Nanobody design against a DUF5655 domain-containing protein from Lewinellaceae

Target sequence: MAMWTCPKCQRPFRRAGQWHVCSEKTIDEIFAGKPDQVVMAFDDVLVATAEWEPNLITPARHAVMFTNKRAWMVDRPMSKLLELSFFTGELLHSPVLHRSAPDHMGQKKFRHSIRLSGPGELSPEAVALMRKGYDYGNR

Starting nanobody, numbered sequentially along the chain: QLQLVESGGGLVQAGGSMRLSCAASGSIFLYRMGWHRQAPGKQRELVAAIILHVKIYDDSVKGRFTISRDNTKNTVYLQMNSLKVEDTAVYYCARTYAGPYSRYYWGQGTQVTVSS

The predicted pose of the binder on its target:
Amino acid sequence: MAMWTCPKCQRPFRRAGQWHVCSEKTIDEIFAGKPDQVVMAFDDVLVATAEWEPNLITPARHAVMFTNKRAWMVDRPMSKLLELSFFTGELLHSPVLHRSAPDHMGQKKFRHSIRLSGPGELSPEAVALMRKGYDYGNR
Amino acid sequence: QLQLVESGGGLVQAGGSMRLSCAASGSIFLYRMGWHRQAPGKQRELVAAIILHVKIYDDSVKGRFTISRDNTKNTVYLQMNSLKVEDTAVYYCARTYAGPYSRYYWGQGTQVTVSS
Repeated sequence: MAMWTCPKCQRPFRRAGQWHVCSEKTIDEIFAGKPDQVVMAFDDVLVATAEWEPNLITPARHAVMFTNKRAWMVDRPMSKLLELSFFTGELLHSPVLHRSAPDHMGQKKFRHSIRLSGPGELSPEAVALMRKGYDYGNR
Repeated sequence: QLQLVESGGGLVQAGGSMRLSCAASGSIFLYRMGWHRQAPGKQRELVAAIILHVKIYDDSVKGRFTISRDNTKNTVYLQMNSLKVEDTAVYYCARTYAGPYSRYYWGQGTQVTVSS
């Protein structure tokens, strides 16, 4: 229960002064200059996860972090697409995934990515896989 | 819980301008904010929406209306220029995430009457 809130980025951590990537930008600034289609893809992600609680959405250096008990997803807007990254304890197999691979050698943690180029691309299957990432973070 | 309060409506002559405001009792950041309108005997229709920097307009108002927001004041605006009699309606502010998983929060509405 002892929580420390970073005075700069306002994110909660378990230990005072805990190292983290402290954001220098707001979410508005992270999306500034990105195509409308990338913002609309991000809106689709917000819609799909709207009822998932807890789910804190905060800026990072170049991306948006989604946090329950852990940072369970990172969304990175790029010049032409939005890349979603999340973790599970197992390898996932689906055509909606851009990548699914071990995150670190010797660990039972797998990193998965989905790439969206605009609205309407986030399928129910993609959301179901993201939910596995959410549940893994909330363990 | 969340309250949305519209203001700025009233009577205006055709060709005139009017600015509507929607004050929210909570954060509007990361939500799709929108203006809808309902004319007598008609269904409520979307007028404009905003998410981050992206603005979406109904074709009937494009070029005449501008949606904007101020996240520090939790307020959304609708600037209406070159008003026409057919713009007469009750204008409602809404907060939602779009799509089937969303809950809409509506204000009570503000009347806009455009006279010839």

All structures and binding outcomes below were predicted by computer rather than measured.

Design 1 mutated nanobody Leu30 to Ile, Leu52 to Lys and Tyr101 to Pro. The modelled interface deteriorated sharply, and no reliable pose emerged. Leu30 had rested on target Ile27 and Ile57, and Leu52 on target Phe31, Val39 and Phe42. Burying a lysine among these hydrophobic residues was probably costly. The starting nanobody remained the reference, the best design so far and the basis for the next.

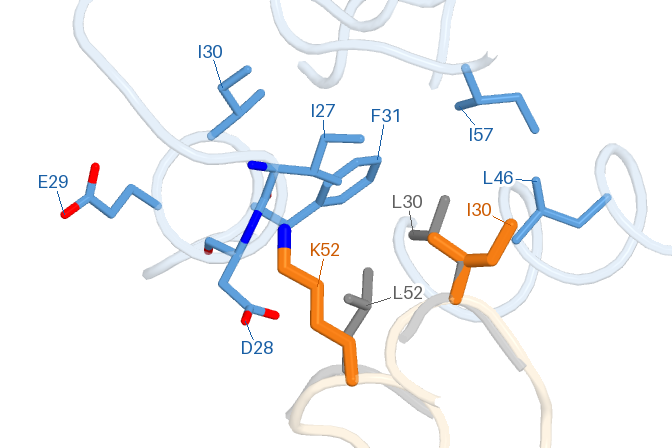
Leu30 to Ile and Leu52 to Lys overlaid on the earlier pose, with old side chains gray, new ones orange, and target residues including Ile27, Phe31 and Ile57 blue. Only one of the repeated predictions is pictured each time, with dashes for its possible hydrogen bonds; the text goes by what most predictions agree on, which may be fewer bonds.

Design 2 changed Phe29 to Asp and Ala98 to Ser, and the modelled interface held level. Position 29 let go of target Ile27 and Asp28, while the pose shifted and nanobody Leu52 reached Asp28. The ring appeared dispensable, but neither mutation was kept.

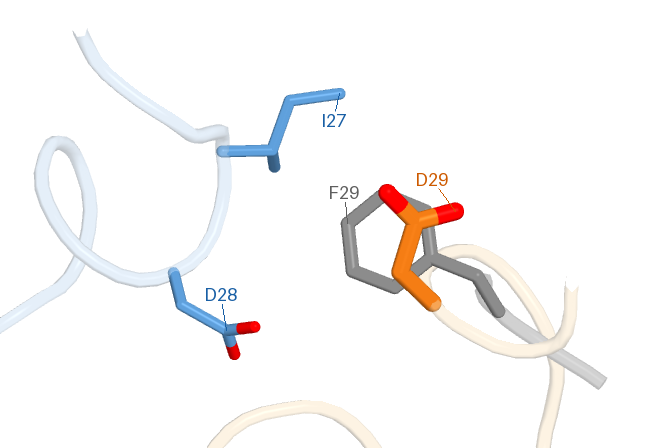
Phe29 to Asp beside target Ile27 and Asp28.

With Ile51 to Phe and Ala98 to Gly, design 3 improved the modelled interface and became the reference. In CDR2, Phe51 kept isoleucine's contacts with target Val39 and Asp43 and extended to Phe42 and Leu46. Nanobody Leu30 also reached Phe42. The larger ring plausibly covered this helical surface better, although Gly98, which grazed target Asp43 and Val47, may have contributed.

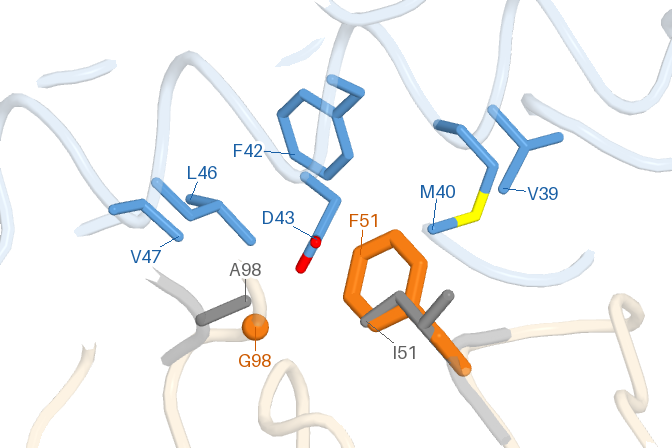
Ile51 to Phe and Ala98 to Gly near target Val39, Phe42, Asp43, Leu46 and Val47.

Design 4 took Leu30 to Met and Arg32 to Trp, both in CDR1. The modelled interface deteriorated severely, leaving the nanobody's placement uncertain. Leu30 had sat against target Ile27, Phe42, Leu46 and Ile57, and Arg32 had formed a salt bridge with target Asp43. Reshaping the former contact or replacing the charge with a bulky ring could each have hurt.

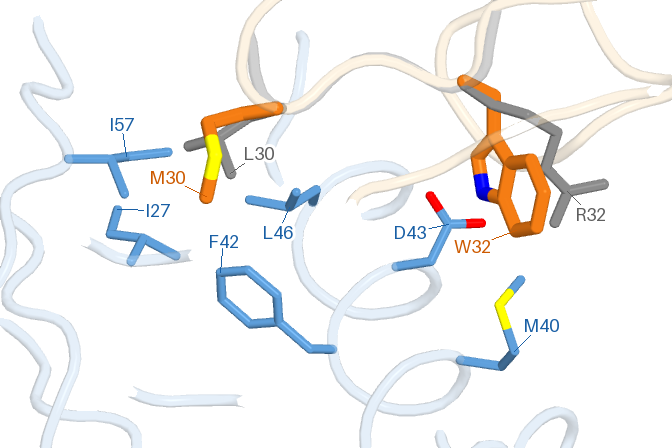
Leu30 to Met and Arg32 to Trp overlaid on the earlier pose, near target Ile27, Phe42 and Asp43.

Arg32 to Asn and Tyr97 to Leu, in design 5, left the modelled interface about the same. Asn32 hydrogen-bonded to target Asp43, suggesting that a neutral polar partner could replace the salt bridge. Leu97 only brushed target Val47 and Ala50, where tyrosine had packed. The reference stood.

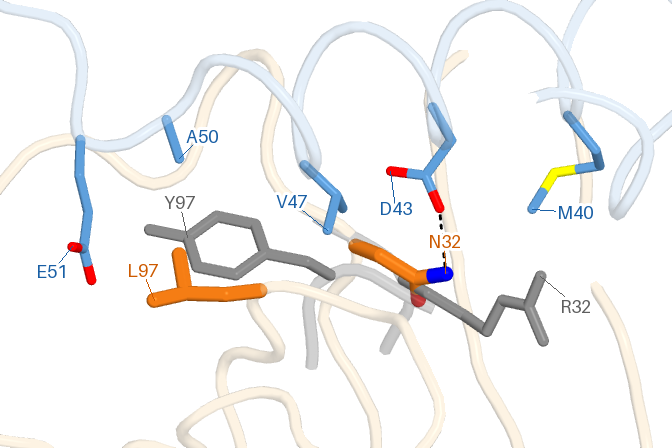
Arg32 to Asn and Tyr97 to Leu with target Asp43, Val47 and Ala50.

Design 6 combined Phe29 to Leu, Val54 to Ile and Tyr97 to Ser, and the modelled interface deteriorated. Ile54 lost valine's contact with target Met40, Leu29 and Ser97 made only glancing contacts, and nanobody Phe51 left target Phe42. Several small packing losses may have added up.

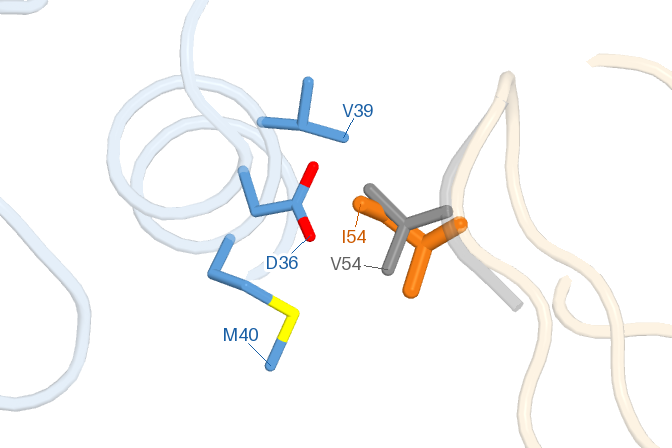
Val54 to Ile against target Asp36, Val39 and Met40.

In design 7, Leu30 to Met and Leu52 to Arg made the modelled interface deteriorate sharply, with no dependable pose. As in design 1, a charge replaced the leucine facing target Phe31, Val39 and Phe42, probably a poor match. Both designs also altered Leu30, so the causes could not be separated.

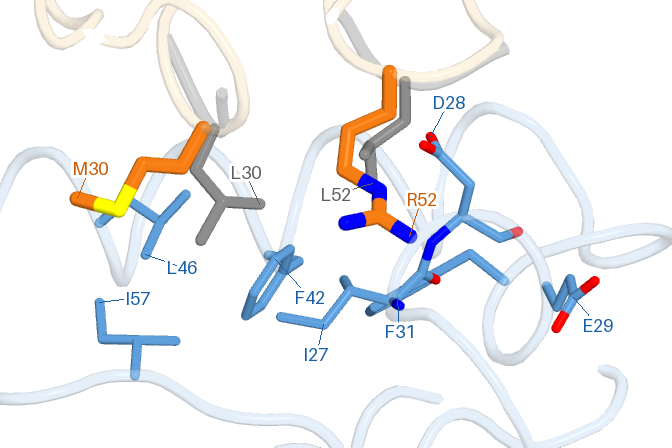
Leu30 to Met and Leu52 to Arg overlaid on the earlier pose, near target Ile27, Phe31 and Phe42.

Design 8 carried Phe29 to Val and Phe51 to Ile. The modelled interface was essentially unchanged, and the reference stayed. Val29 skimmed target Ile27, and Ile51 gave up target Phe42 and Leu46. A new contact between nanobody Leu52 and Ile27 may have compensated; evidently Phe51 was not indispensable.

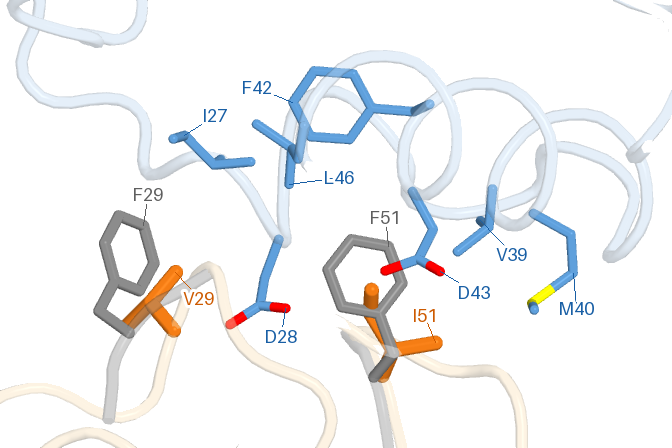
Phe29 to Val and Phe51 to Ile with target Ile27, Val39, Phe42 and Leu46.

Design 9 changed Tyr97 to Asp and Gly98 to Asp in CDR3, and the modelled interface deteriorated greatly. Tyrosine's packing against target Val47 and Ala50 gave way to marginal contacts. Two carboxylates probably suited neither this nonpolar patch nor the target's nearby Asp43 and Glu51.

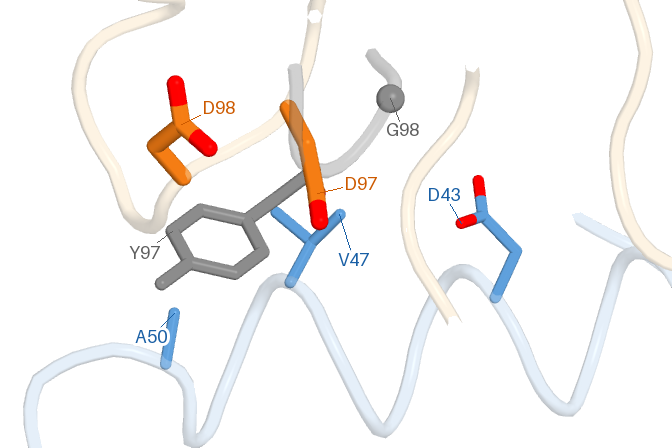
Tyr97 to Asp and Gly98 to Asp near target Asp43, Val47 and Ala50.

After Phe51 to Ile and Gly99 to Pro in design 10, the modelled interface deteriorated. Pro99 found target Ala48, but position 51 again lost target Phe42 and Leu46. Nanobody Leu30, His53 and Val54 each lost an interaction too, which apparently outweighed the gain.

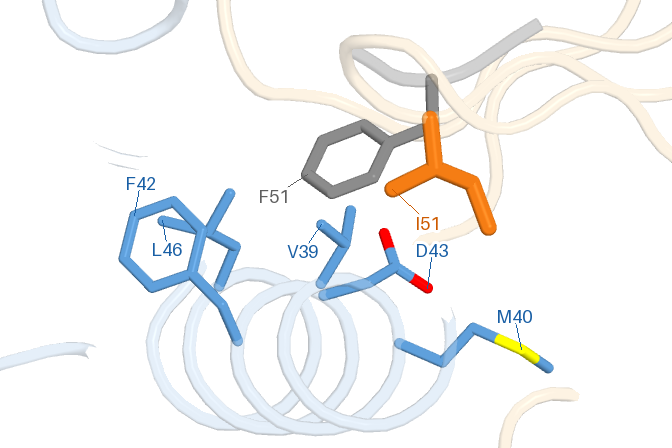
Phe51 to Ile facing target Val39, Phe42, Asp43 and Leu46.

Design 11 mutated Pro100 to Arg and Tyr104 to Leu. The modelled interface improved, making this the reference. Neither CDR3 position held a stable target contact before or after, but nanobody Gly99 gained a backbone-to-backbone hydrogen bond with target Val47, while some contacts elsewhere lapsed. Removing proline may have freed the loop to settle against the helix.

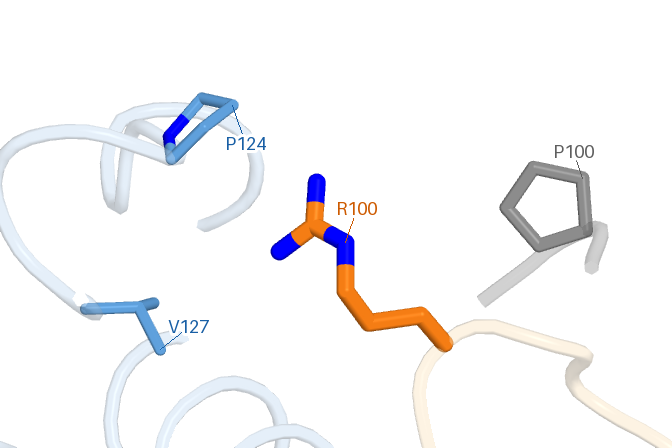
Pro100 to Arg with target Pro124 and Val127, the old nanobody overlaid on the new pose.

Gly26 to Trp, Val54 to Ser and Arg100 to Met made up design 12, whose modelled interface deteriorated steeply. Ser54 hydrogen-bonded to target Asp36 but lost target Met40, and the nanobody's Gly99 bond disappeared. Positions 26 and 100 stayed off the target. The polar contact seemed a poor substitute for valine's hydrophobic packing.

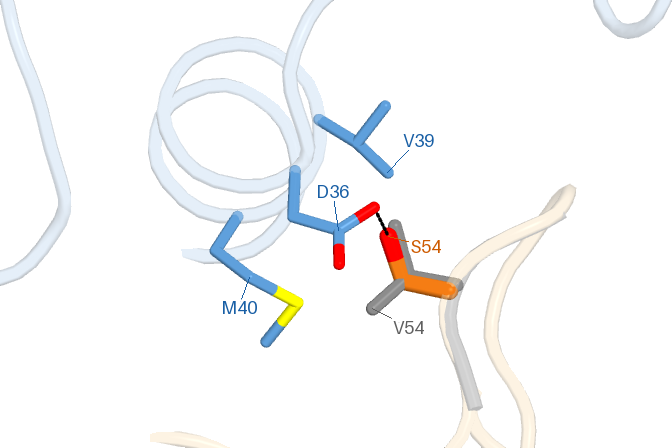
Val54 to Ser beside target Asp36, Val39 and Met40.

Design 13 paired Ser27 to Tyr with His53 to Lys, and the modelled interface deteriorated sharply. Lys53 kept histidine's contacts with target Lys34 and Val39 and added a salt bridge to Asp36, while Tyr27 met target Pro12. The nanobody's Gly99 bond was lost, but the contacts did not explain so large a decline.

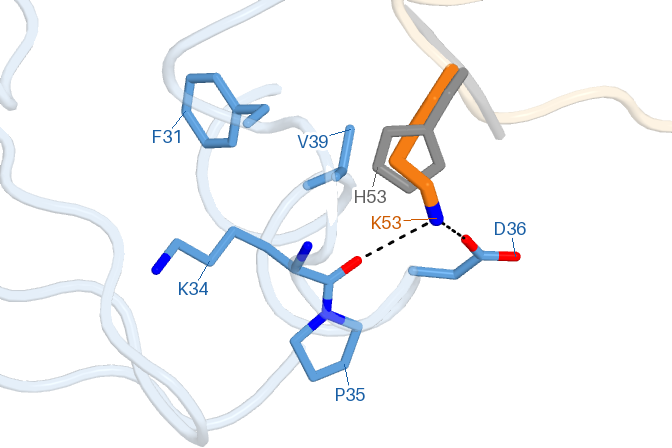
His53 to Lys among target Phe31, Lys34, Asp36 and Val39.

With Arg32 to Asn and Ile56 to Lys, design 14 left the modelled interface much as it was and was not adopted. Asn32 again hydrogen-bonded to target Asp43, and position 56 lost only a faint contact with target Met40. The nanobody's Gly99 bond vanished here too, so its loss was not always costly.

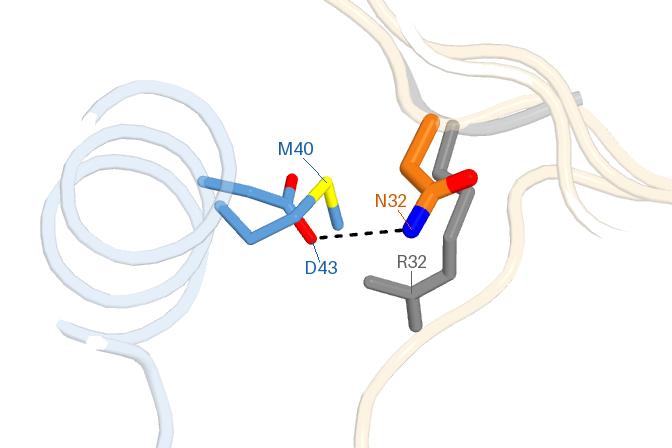
Arg32 to Asn near target Met40 and Asp43.

Design 15 introduced Phe29 to Asp, Lys55 to Thr and Gly99 to Leu. The modelled interface deteriorated heavily. Leu99 lacked the backbone bond to target Val47, Asp29 left target Ile27, and position 55 remained out of contact. Since Asp29 had been tolerated earlier, a bulky replacement for the flexible glycine was a likelier cause.

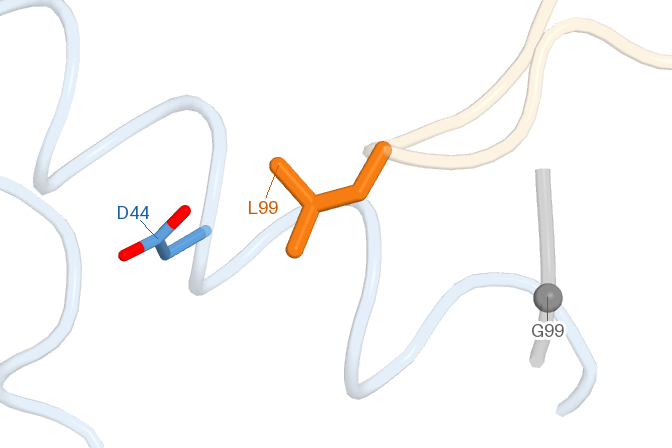
Gly99 to Leu near target Asp44, the old nanobody overlaid on the new pose.

Phe29 to Tyr and Val54 to Asn followed in design 16, and the modelled interface deteriorated. Tyr29 added target Gln10, but Asn54 hardly reached target Asp36, Val39 and Met40. Together with the isoleucine and serine variants, this suggested that the site preferred both valine's size and its nonpolar character.

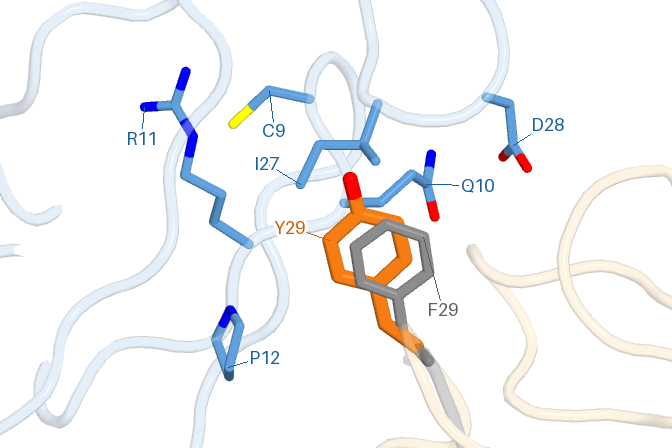
Phe29 to Tyr with target Gln10, Ile27 and Asp28.

Design 17 applied Phe51 to Ile and Gly99 to Pro to the current reference, and the modelled interface deteriorated severely. Ile51 lost target Met40, Phe42 and Leu46, and Pro99 made no lasting contact. The drop perhaps exceeded that of design 10 because rigid proline now disrupted a loop bonded to target Val47.

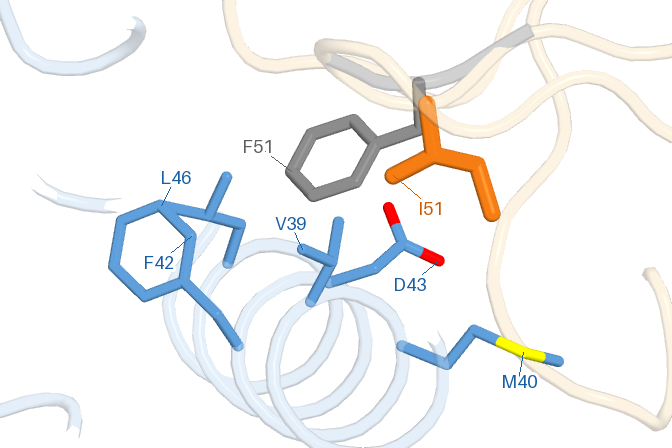
Phe51 to Ile against target Val39, Met40, Phe42 and Leu46.

Design 18 changed Lys55 to Thr, Tyr97 to Leu and Tyr101 to Gly. The modelled interface improved, and this became the reference. None of the new residues touched the target consistently, and of the old ones only Tyr97 had grazed it, at Ala50 and Glu51. Nanobody Asn71 regained a hydrogen bond to target Asp28, but the contacts otherwise offered little explanation.

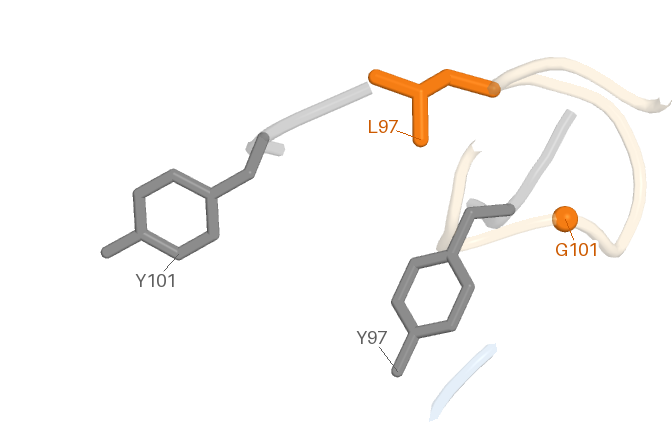
Tyr97 to Leu and Tyr101 to Gly, the old nanobody overlaid on the new pose, with no target residue near enough to draw.

Design 18 was the best overall, with a confidently modelled interface far better than the starting one. It carried Ile51 to Phe, Lys55 to Thr, Tyr97 to Leu, Ala98 to Gly, Pro100 to Arg, Tyr101 to Gly and Tyr104 to Leu.

Final sequence: QLQLVESGGGLVQAGGSMRLSCAASGSIFLYRMGWHRQAPGKQRELVAAIFLHVTIYDDSVKGRFTISRDNTKNTVYLQMNSLKVEDTAVYYCARTLGGRGSRLYWGQGTQVTVSS

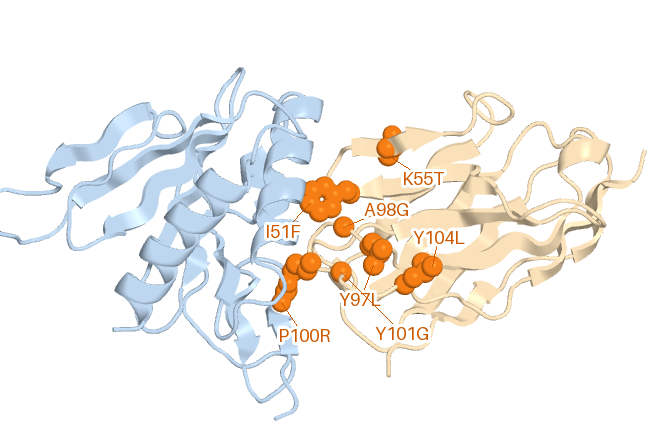
The final complex, with the target pale blue, the nanobody pale orange and side chains that differ from the start as orange spheres.

The predictions favored hydrophobic cover for target Ile27, Phe31, Val39, Met40, Phe42, Leu46 and Ile57, supplied by nanobody leucines at 30 and 52, valine at 54 and preferably phenylalanine at 51. Polar partners surrounded this core: arginine or asparagine at 32 for target Asp43, His53 for the target backbone at Phe31 and Lys34, and framework Arg69 and Asn71 for target Asp28. The favored CDR3 was rich in glycine, with Gly99 hydrogen-bonded to target Asp43 and Val47, Arg100 against target Leu46 and Ser102 bonded to target Glu51.

Because mutations always came in groups, individual preferences remained inferences. Nanobody position 29 appeared tolerant. The predictions disfavored designs that replaced Leu30, His53, Val54 or Gly99, put a positive charge at 52 or tryptophan at 32, or placed acidic residues at both 97 and 98.